# Sequence edits in a minibinder against a PqqD family protein

The target is a PqqD family protein from an unclassified member of the Actinomycetota.

Target sequence: MVMLRRKDGVVQREVAGETFLVPIHGHLADLQELFVLNEVGRYIWDRLDGESPLDTLVAGVTAEFEVDTRQARLDVGAFLGQLEEAGLVEERTVAVA

Starting minibinder sequence: MKKKKRLTMILSVIGKSKRRVYVMEEDEEEAENNLDKILDMGIDEIRRFLEEEKAPIVRIELHFEDA

This is the structural model for those sequences.
């Protein structure tokens, strides 16, 4: 079972009312790449604590943004995939039963 | 005489090939040492792209070079 959590080296900043994610890697930090989140992205990002299954995230999005569950599942799944590809999250891996 | 820098900001959505490129010039020290100022200078383009793409996350690349 795999759940995602935010990487420790990602700083969240608010600039001009928009939410940015700034990856920093110690002495090897490269500030030439960062990300901006919309309202839904911020909502999900705040809840990536390594303890939230996909269905919990989907339910939260559905309730918070009044969108249907099928659409929310597609949107959450796609967003999480983008976060993984960007290296902003890591898997909290449990042993295979 | 202050040295000018060219700042290129590239906006994209991960997994898509569409890109928006924005180029500006700024004093070297202000541009390189103040991320908030850089983001504020480009905030309208960032906000517009985010809204147009309907994407929960947009990638921003910043490149500095001598003008």
């Amino acid at each position: 079972m795999v759940m995602l959590r935010r990487k420790d080296g990602v700083v969240q900043r608010e600039v001009a009312g928009e939410t940015f994610l700034v990856p920093i890697h110690g002495h090897l930090a490269d500030l030439q790449e960062l990300f901006v989140l919309n309202e839904v992205g911020r909502y999900i990002w705040d809840r990536l604590d390594g303890e939230s299954p996909l269905d919990t995230l989907v339910a939260g999005v559905t309730a918070e943004f009044e969108v249907d569950t099928r659409q929310a599942r597609l949107d959450v799944g796609a967003f999480l995939g983008q976060l993984e590809e960007a290296g902003l999250v890591e898997e909290r891996t449990v042993a295979v039963a | 005489m202050k040295k000018k820098k060219r700042l290129t900001m590239i906006l994209s959505v991960i997994g898509k090939s569409k890109r928006r490129v924005y180029v500006m010039e700024e004093d070297e020290e202000e541009a390189e040492n103040n991320l908030d100022k850089i983001l504020d200078m480009g905030i309208d383009e960032i906000r517009r792209f985010l809204e147009e793409e309907k994407a929960p996350i947009v990638r921003i690349e910043l490149h500095f070079e001598d003008a």

Every structure and binding outcome described here is computed: the comparisons reflect predicted interface quality, and no experiment stands behind them.

## A55F + P56L + I60Y

The first candidate combines A55F, P56L and I60Y in the starting design, which serves as the first baseline. It is predicted to impair binding severely, so the baseline stays. In the baseline, A55 and P56 lie in a binder loop and make backbone H-bonds to target N38, while P56 also rests against target F79. I60, on the binder's third strand, fills a greasy patch formed by target F20, L34 and V36. The model finds no settled placement for the edited interface, so its contacts cannot be read. Larger side chains at all three positions may crowd the site, but the edits are not separated.

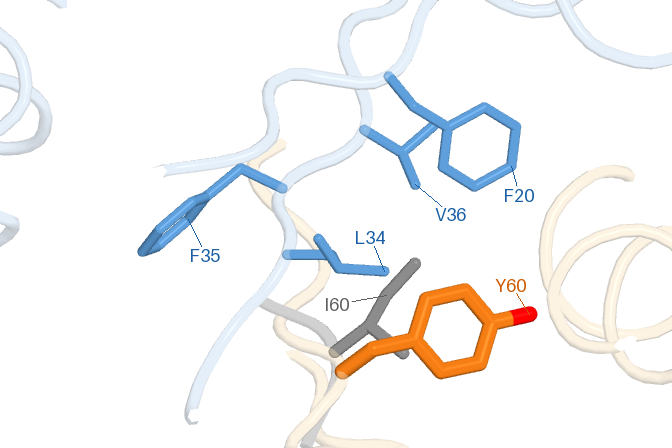
Close-up of I60Y, with the old side chain in gray, the new one in orange and target residues F20, L34, F35 and V36 in blue. Each close-up shows one of several predicted models, with close polar atoms joined by dashes; the discussion ignores those that don't recur across predictions.

## R20K

R20K, on the binder's second strand, leaves predicted binding essentially unchanged, and the baseline stays. Neither the arginine nor the lysine holds a steady contact with the target. The edit also keeps the positive charge, so a neutral result is unsurprising.

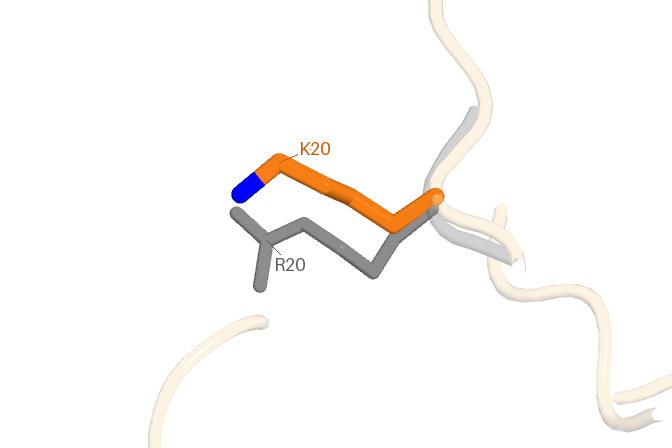
Close-up of R20K, where no target residue is close enough to be drawn.

## I43V + E61W + L62Y

Together, I43V, E61W and L62Y bring no predicted change, and the baseline is kept. On binder helix 2, I43 packs against target A16, E18 and F20; the shorter valine gives up F20. On the third strand, E61 only grazes target Q32, whereas W61 lies against target E33. Y62 keeps the backbone pairing with target Q32 and the packing on L34, and adds side-chain contact with Q32. Small losses appear at I14 and L35. The new aromatic surface may offset the contact lost by the smaller valine.

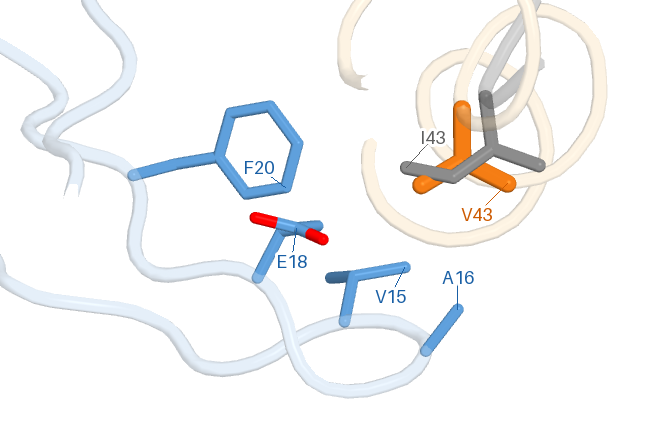
Close-up of I43V with target residues V15, A16, E18 and F20.

## L39Y + R47Y + R59H

For L39Y, R47Y and R59H, the result is a large predicted loss, and the baseline does not move. L39 and R47 sit on helix 2. Y39 still touches target V15 and F20 but loses L34. R47 forms a salt bridge with target E18 and an H-bond to the backbone of A16; Y47 keeps only an H-bond and packing with E18. On strand 3, H59 replaces a salt bridge to target E33 with an H-bond. Contacts from L35, D36 and I43 also fall away. Losing R47's positive charge beside the acidic E18 is a plausible contributor, though the three edits cannot be ranked.

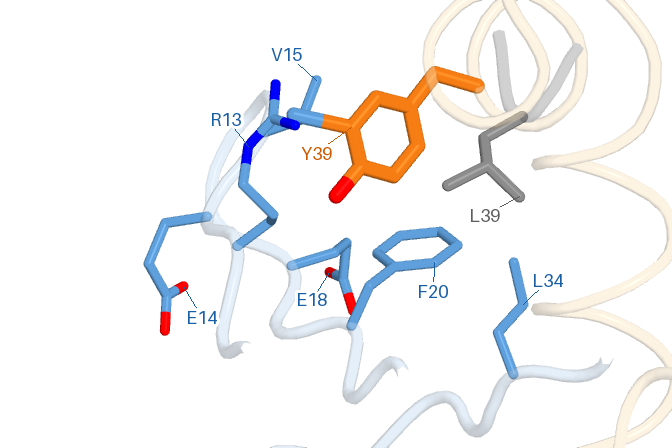
Close-up of L39Y with target residues R13, E14, V15, E18, F20 and L34.

## H63E

H63E, near the end of strand 3, is predicted to make no real difference to binding; the baseline remains. The histidine has no steady target contact, and the glutamate merely brushes target D30 and L31. With so little contact before or after, this position probably has little leverage here.

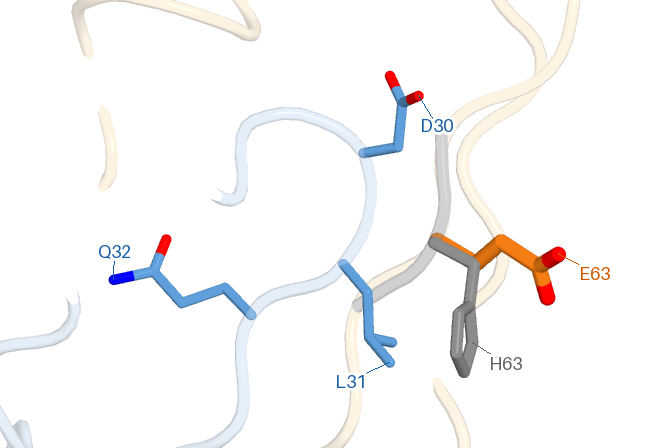
Close-up of H63E with target residues D30, L31 and Q32.

## I38V

Predicted binding holds level with I38V, a helix 2 edit, and the baseline stays. Neither side chain reaches the target steadily. Elsewhere, I14 loses its contact with target A86, without a visible penalty. Isoleucine and valine are both greasy and similar in size, which may explain the tolerance.

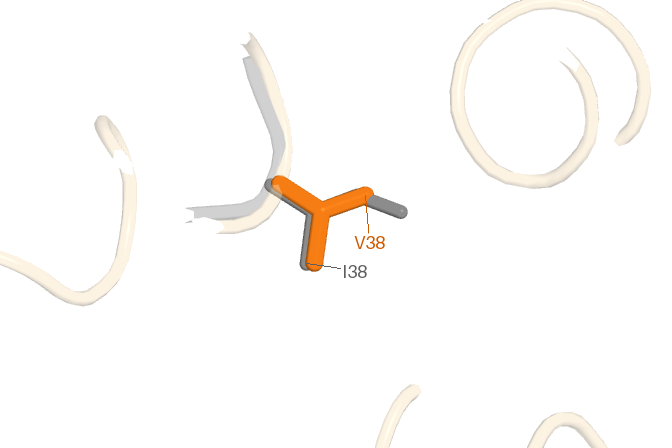
Close-up of I38V, where no target residue is close enough to be drawn.

## P56K + V58L + R59I

P56K, V58L and R59I together produce no predicted change, so the baseline is retained. In the loop, K56 keeps the backbone pairing with target N38 and the packing on F79, reaches N38 and V40, and adds a salt bridge with target D75. On strand 3, L58 preserves V58's backbone pairing and packing with target V36. I59 still packs on target E33 and F35 but gives up the arginine's salt bridge to E33. The binder's E61 now sits near E33 with the same charge, and I14 loses F35. One charge pair gained and another lost may roughly cancel.

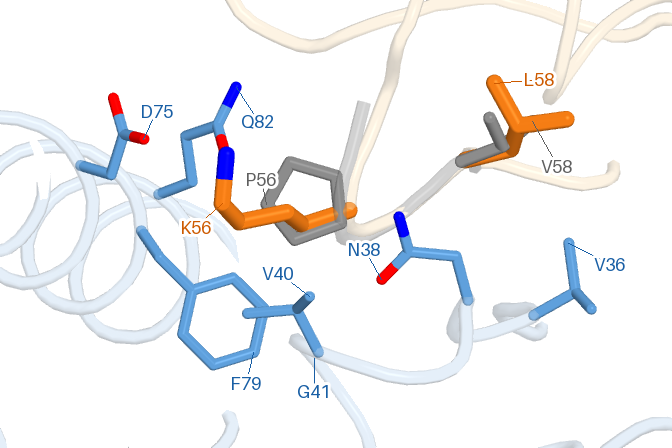
Close-up of P56K and V58L with target residues V36, N38, V40, G41, D75, F79 and Q82.

## R59P

A single edit, R59P, is predicted to impair binding severely, leaving the baseline in place. R59 lies in the middle of strand 3, packing on target E33 and F35 and pairing its charge with E33. With proline, the model no longer settles on an interface. Proline's rigid ring suits a strand poorly, so disruption of the binder's own strand is a likelier cause than the lost charge alone.

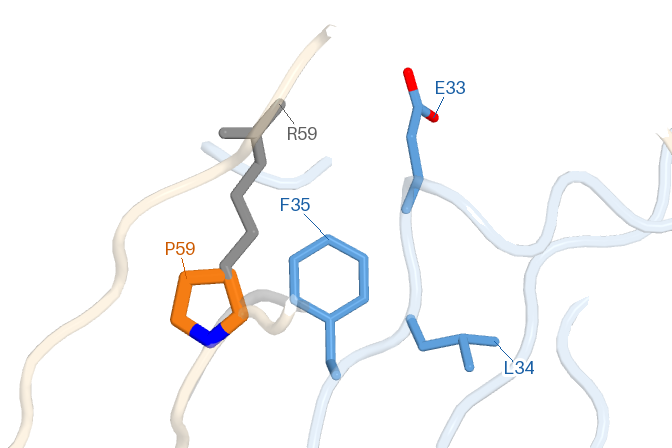
Close-up of R59P with target residues E33, L34 and F35.

## L39E + I43N + R47E

L39E, I43N and R47E, all on helix 2, give a large predicted loss; the baseline stands. L39 packs on target V15, F20 and L34, I43 on A16, E18 and F20, and R47 pairs with E18. No dependable placement emerges for the variant. The edits put an acid among greasy target residues and another facing the acidic E18, both plausibly unfavorable, but their shares remain unknown.

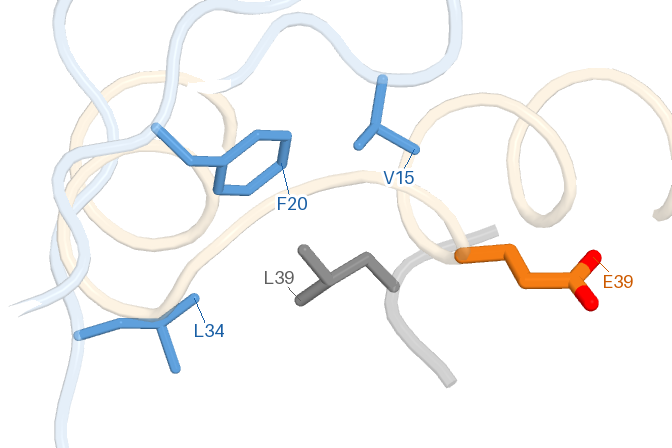
Close-up of L39E, with the variant laid onto the earlier design's pose, and target residues V15, F20 and L34.

## L50R + P56A + E61D

The candidate with L50R, P56A and E61D is predicted to improve binding and becomes the new baseline. At the end of helix 2, L50 packs on target V36 and N38. R50 keeps N38, forms a salt bridge with target E18 and adds an H-bond to the backbone of L37. In the loop, A56 retains P56's backbone pairing with N38 and its packing on F79. On strand 3, D61 sits near target E33, a like-charge neighbor, and I14 loses F35. The new charge pair with E18 may help, but no variant isolates it from the other two edits.

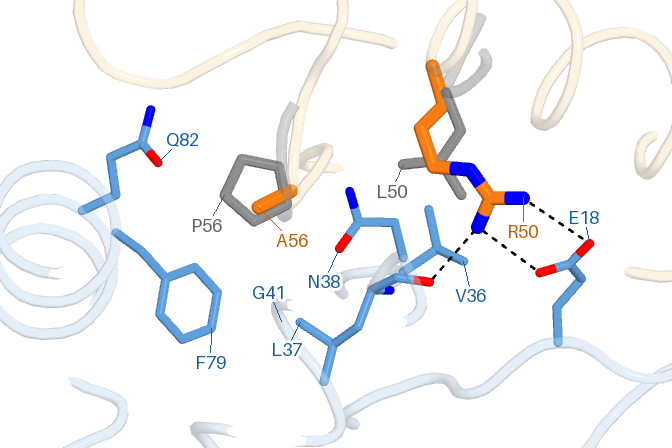
Close-up of P56A and L50R with target residues E18, V36, L37, N38, G41, F79 and Q82.

## I14V + I43V + L62F

Against the new baseline, I14V, I43V and L62F bring a large predicted loss and are not carried forward. V14, in a loop, keeps its backbone H-bond to target Q82 and its contact with E85, trading A86 for F35. On helix 2, V43 loses target F20. F62, on strand 3, keeps both the backbone pairing with Q32 and the packing on L34. R50 also drops its H-bond to the backbone of L37, and D36 drops V15. These modest shifts do not account for the size of the loss.

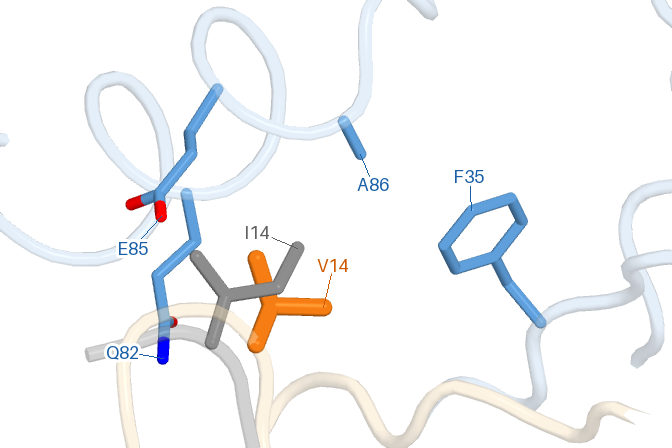
Close-up of I14V with target residues F35, Q82, E85 and A86.

## L7V

L7V, on the binder's first strand, is predicted to improve binding, and it joins L50R, P56A and E61D in the baseline. Neither the leucine nor the valine steadily contacts the target. The interface contacts therefore do not explain the gain; an effect within the binder is possible but not shown.

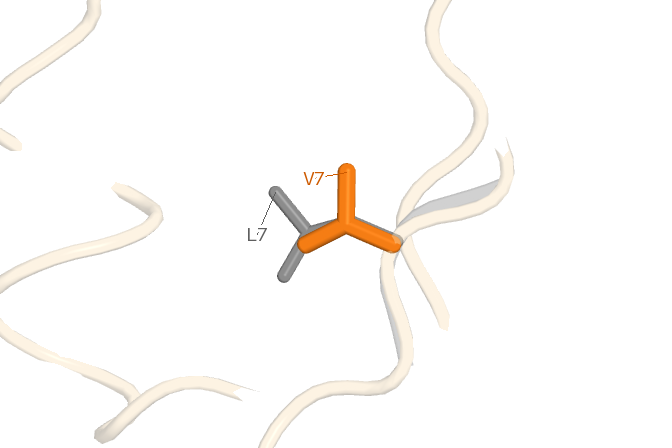
Close-up of L7V, where no target residue is close enough to be drawn.

## R50T + I60W + F64N

With R50T, I60W and F64N, binding is predicted to suffer badly, and the baseline holds. R50 supplies the salt bridge to target E18, I60 packs among F20, L34 and V36, and F64, near the end of strand 3, packs on target D30 while pairing with its backbone. The edited interface has no reliable modelled placement. Tryptophan may be too large for the space isoleucine fills, but the other two edits could matter as much.

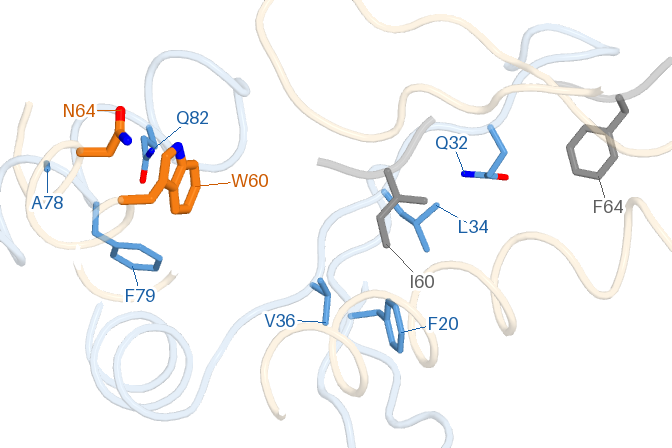
Close-up of I60W and F64N, with the variant laid onto the earlier design's pose, and target residues F20, Q32, L34, V36, A78, F79 and Q82.

## L35Y

L35Y alone gives a plain predicted loss, and the baseline is unchanged. L35, at the start of helix 2, packs on target R13. Y35 turns instead to target Q32, packing on it and forming an H-bond, while the binder's L62 loses its own contact with Q32. The newcomer may simply displace a useful neighbor, since an added H-bond does not rescue the prediction.

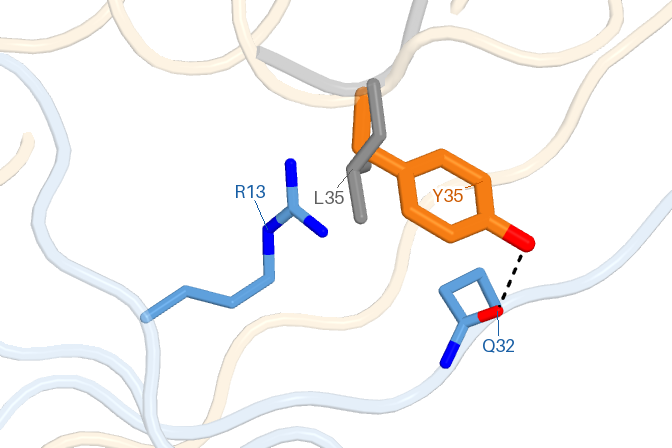
Close-up of L35Y with target residues R13 and Q32.

## I60K + L62Y + F64V

I60K, L62Y and F64V, all on strand 3, are predicted to impair binding severely; the baseline stays. In it, I60 packs on target F20, L34 and V36, L62 on Q32 and L34, and F64 on D30. All three also pair with the target through their backbones. No settled interface is modelled after the edits. Lysine's charge is a poor match for the greasy patch around position 60, a likely but unisolated contributor.

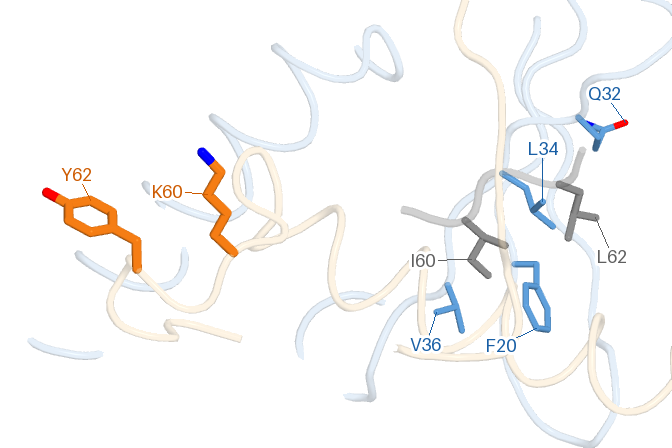
Close-up of I60K and L62Y, with the variant laid onto the earlier design's pose, and target residues F20, Q32, L34 and V36.

## D36L + A56G + L62V

The combination of D36L, A56G and L62V carries a plain predicted loss, so the baseline remains. On helix 2, L36 loses D36's salt bridge with target R13 and most of its contact with V15. G56 keeps the backbone pairing with N38 but no longer packs on F79. V62 likewise keeps its backbone pairing with Q32 while losing side-chain packing on Q32 and L34. The smaller side chains at 56 and 62 probably leave less packing surface, although D36L may contribute too.

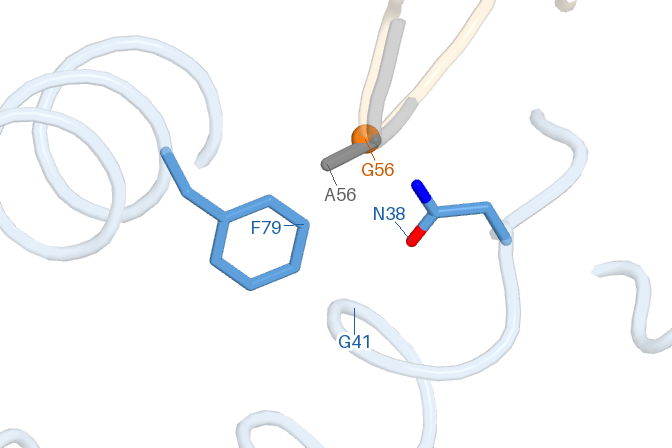
Close-up of A56G with target residues N38, G41 and F79.

## D36E + R50E + D61W

D36E, R50E and D61W together leave predicted binding about level, and the baseline is kept. E36 retains packing on target V15 but not the salt bridge with R13. E50 places a negative charge near target E18 and packs on V36. W61, by contrast, covers target L31, Q32 and E33. Its broad aromatic surface may compensate for the lost charge pairs.

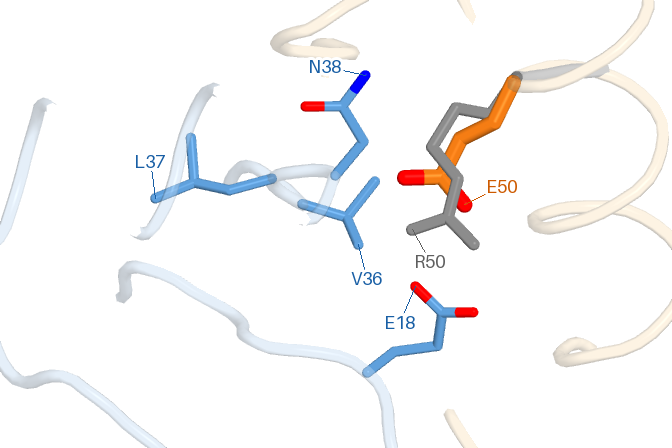
Close-up of R50E with target residues E18, V36, L37 and N38.

## N33H + A56L + H63I

N33H, A56L and H63I yield no predicted change, and the baseline stands. Position 33, on helix 1, has no steady target contact with either residue. L56 keeps the backbone pairing with N38 and packs more widely, over target N38, V40, G41 and F79. I63 packs on target L31, as H63 does. The extra greasy contact at 56 evidently brings no net predicted benefit in this combination.

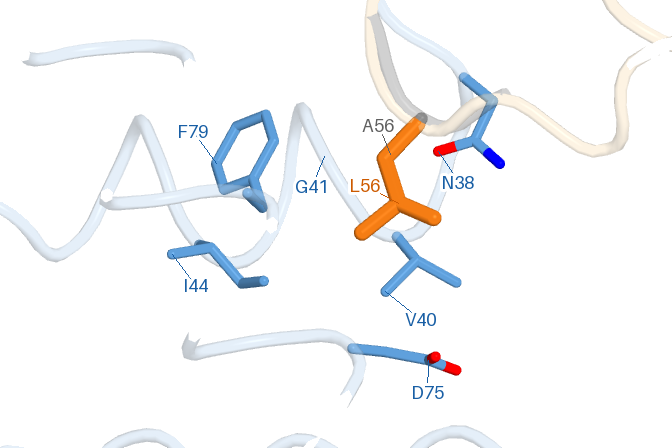
Close-up of A56L with target residues N38, V40, G41, I44, D75 and F79.

## The overall best design

The best design carries L7V, L50R, P56A and E61D, and its predicted binding is far better than that of the starting design.

Final minibinder sequence: MKKKKRVTMILSVIGKSKRRVYVMEEDEEEAENNLDKILDMGIDEIRRFREEEKAAIVRIDLHFEDA

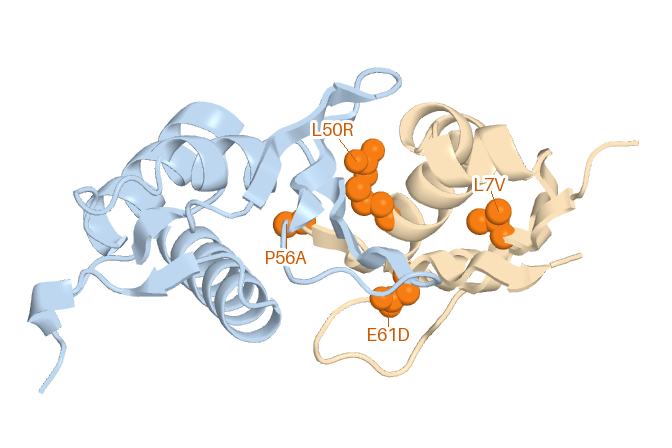
The whole final complex, with the target in pale blue, the binder in pale orange and the side chains that differ from the start as orange spheres.

## What this target wants from a binder

The predictions favor a greasy core flanked by matched charges. On strand 3, I60 meets target F20, L34 and V36; tyrosine, tryptophan and lysine there all appear in combinations with large losses, so a mid-sized greasy residue is the safer choice. L39 and I43 extend this core from helix 2. Tyrosine or glutamate at 39 occurs only in failing sets, while valine at 43 appears in both a neutral and a failing one.

Around the core, a positive residue at 47 suits target E18. Arginine at 50 can reach the same acid, but its benefit is unproven, since glutamate there sits in a neutral set. D36 pairs with target R13, yet losing that pair is also tolerated in one combination.

Strand 3 should keep its backbone pairing with the target and avoid proline at 59, a clear single-edit loss. The charge at 59 seems less critical, because isoleucine is tolerated in company. Leucine is the safer choice at 62, where tyrosine, phenylalanine and valine give mixed or poor results, and at 35, where tyrosine alone is unfavorable. F64 is best kept, though its replacements were never tested alone.

In the loop, position 56 accepts several side chains that maintain contact with target F79; glycine, which loses it, appears in a weaker set. Finally, L7V is a reminder that a predicted gain can come from a position that never steadily touches the target.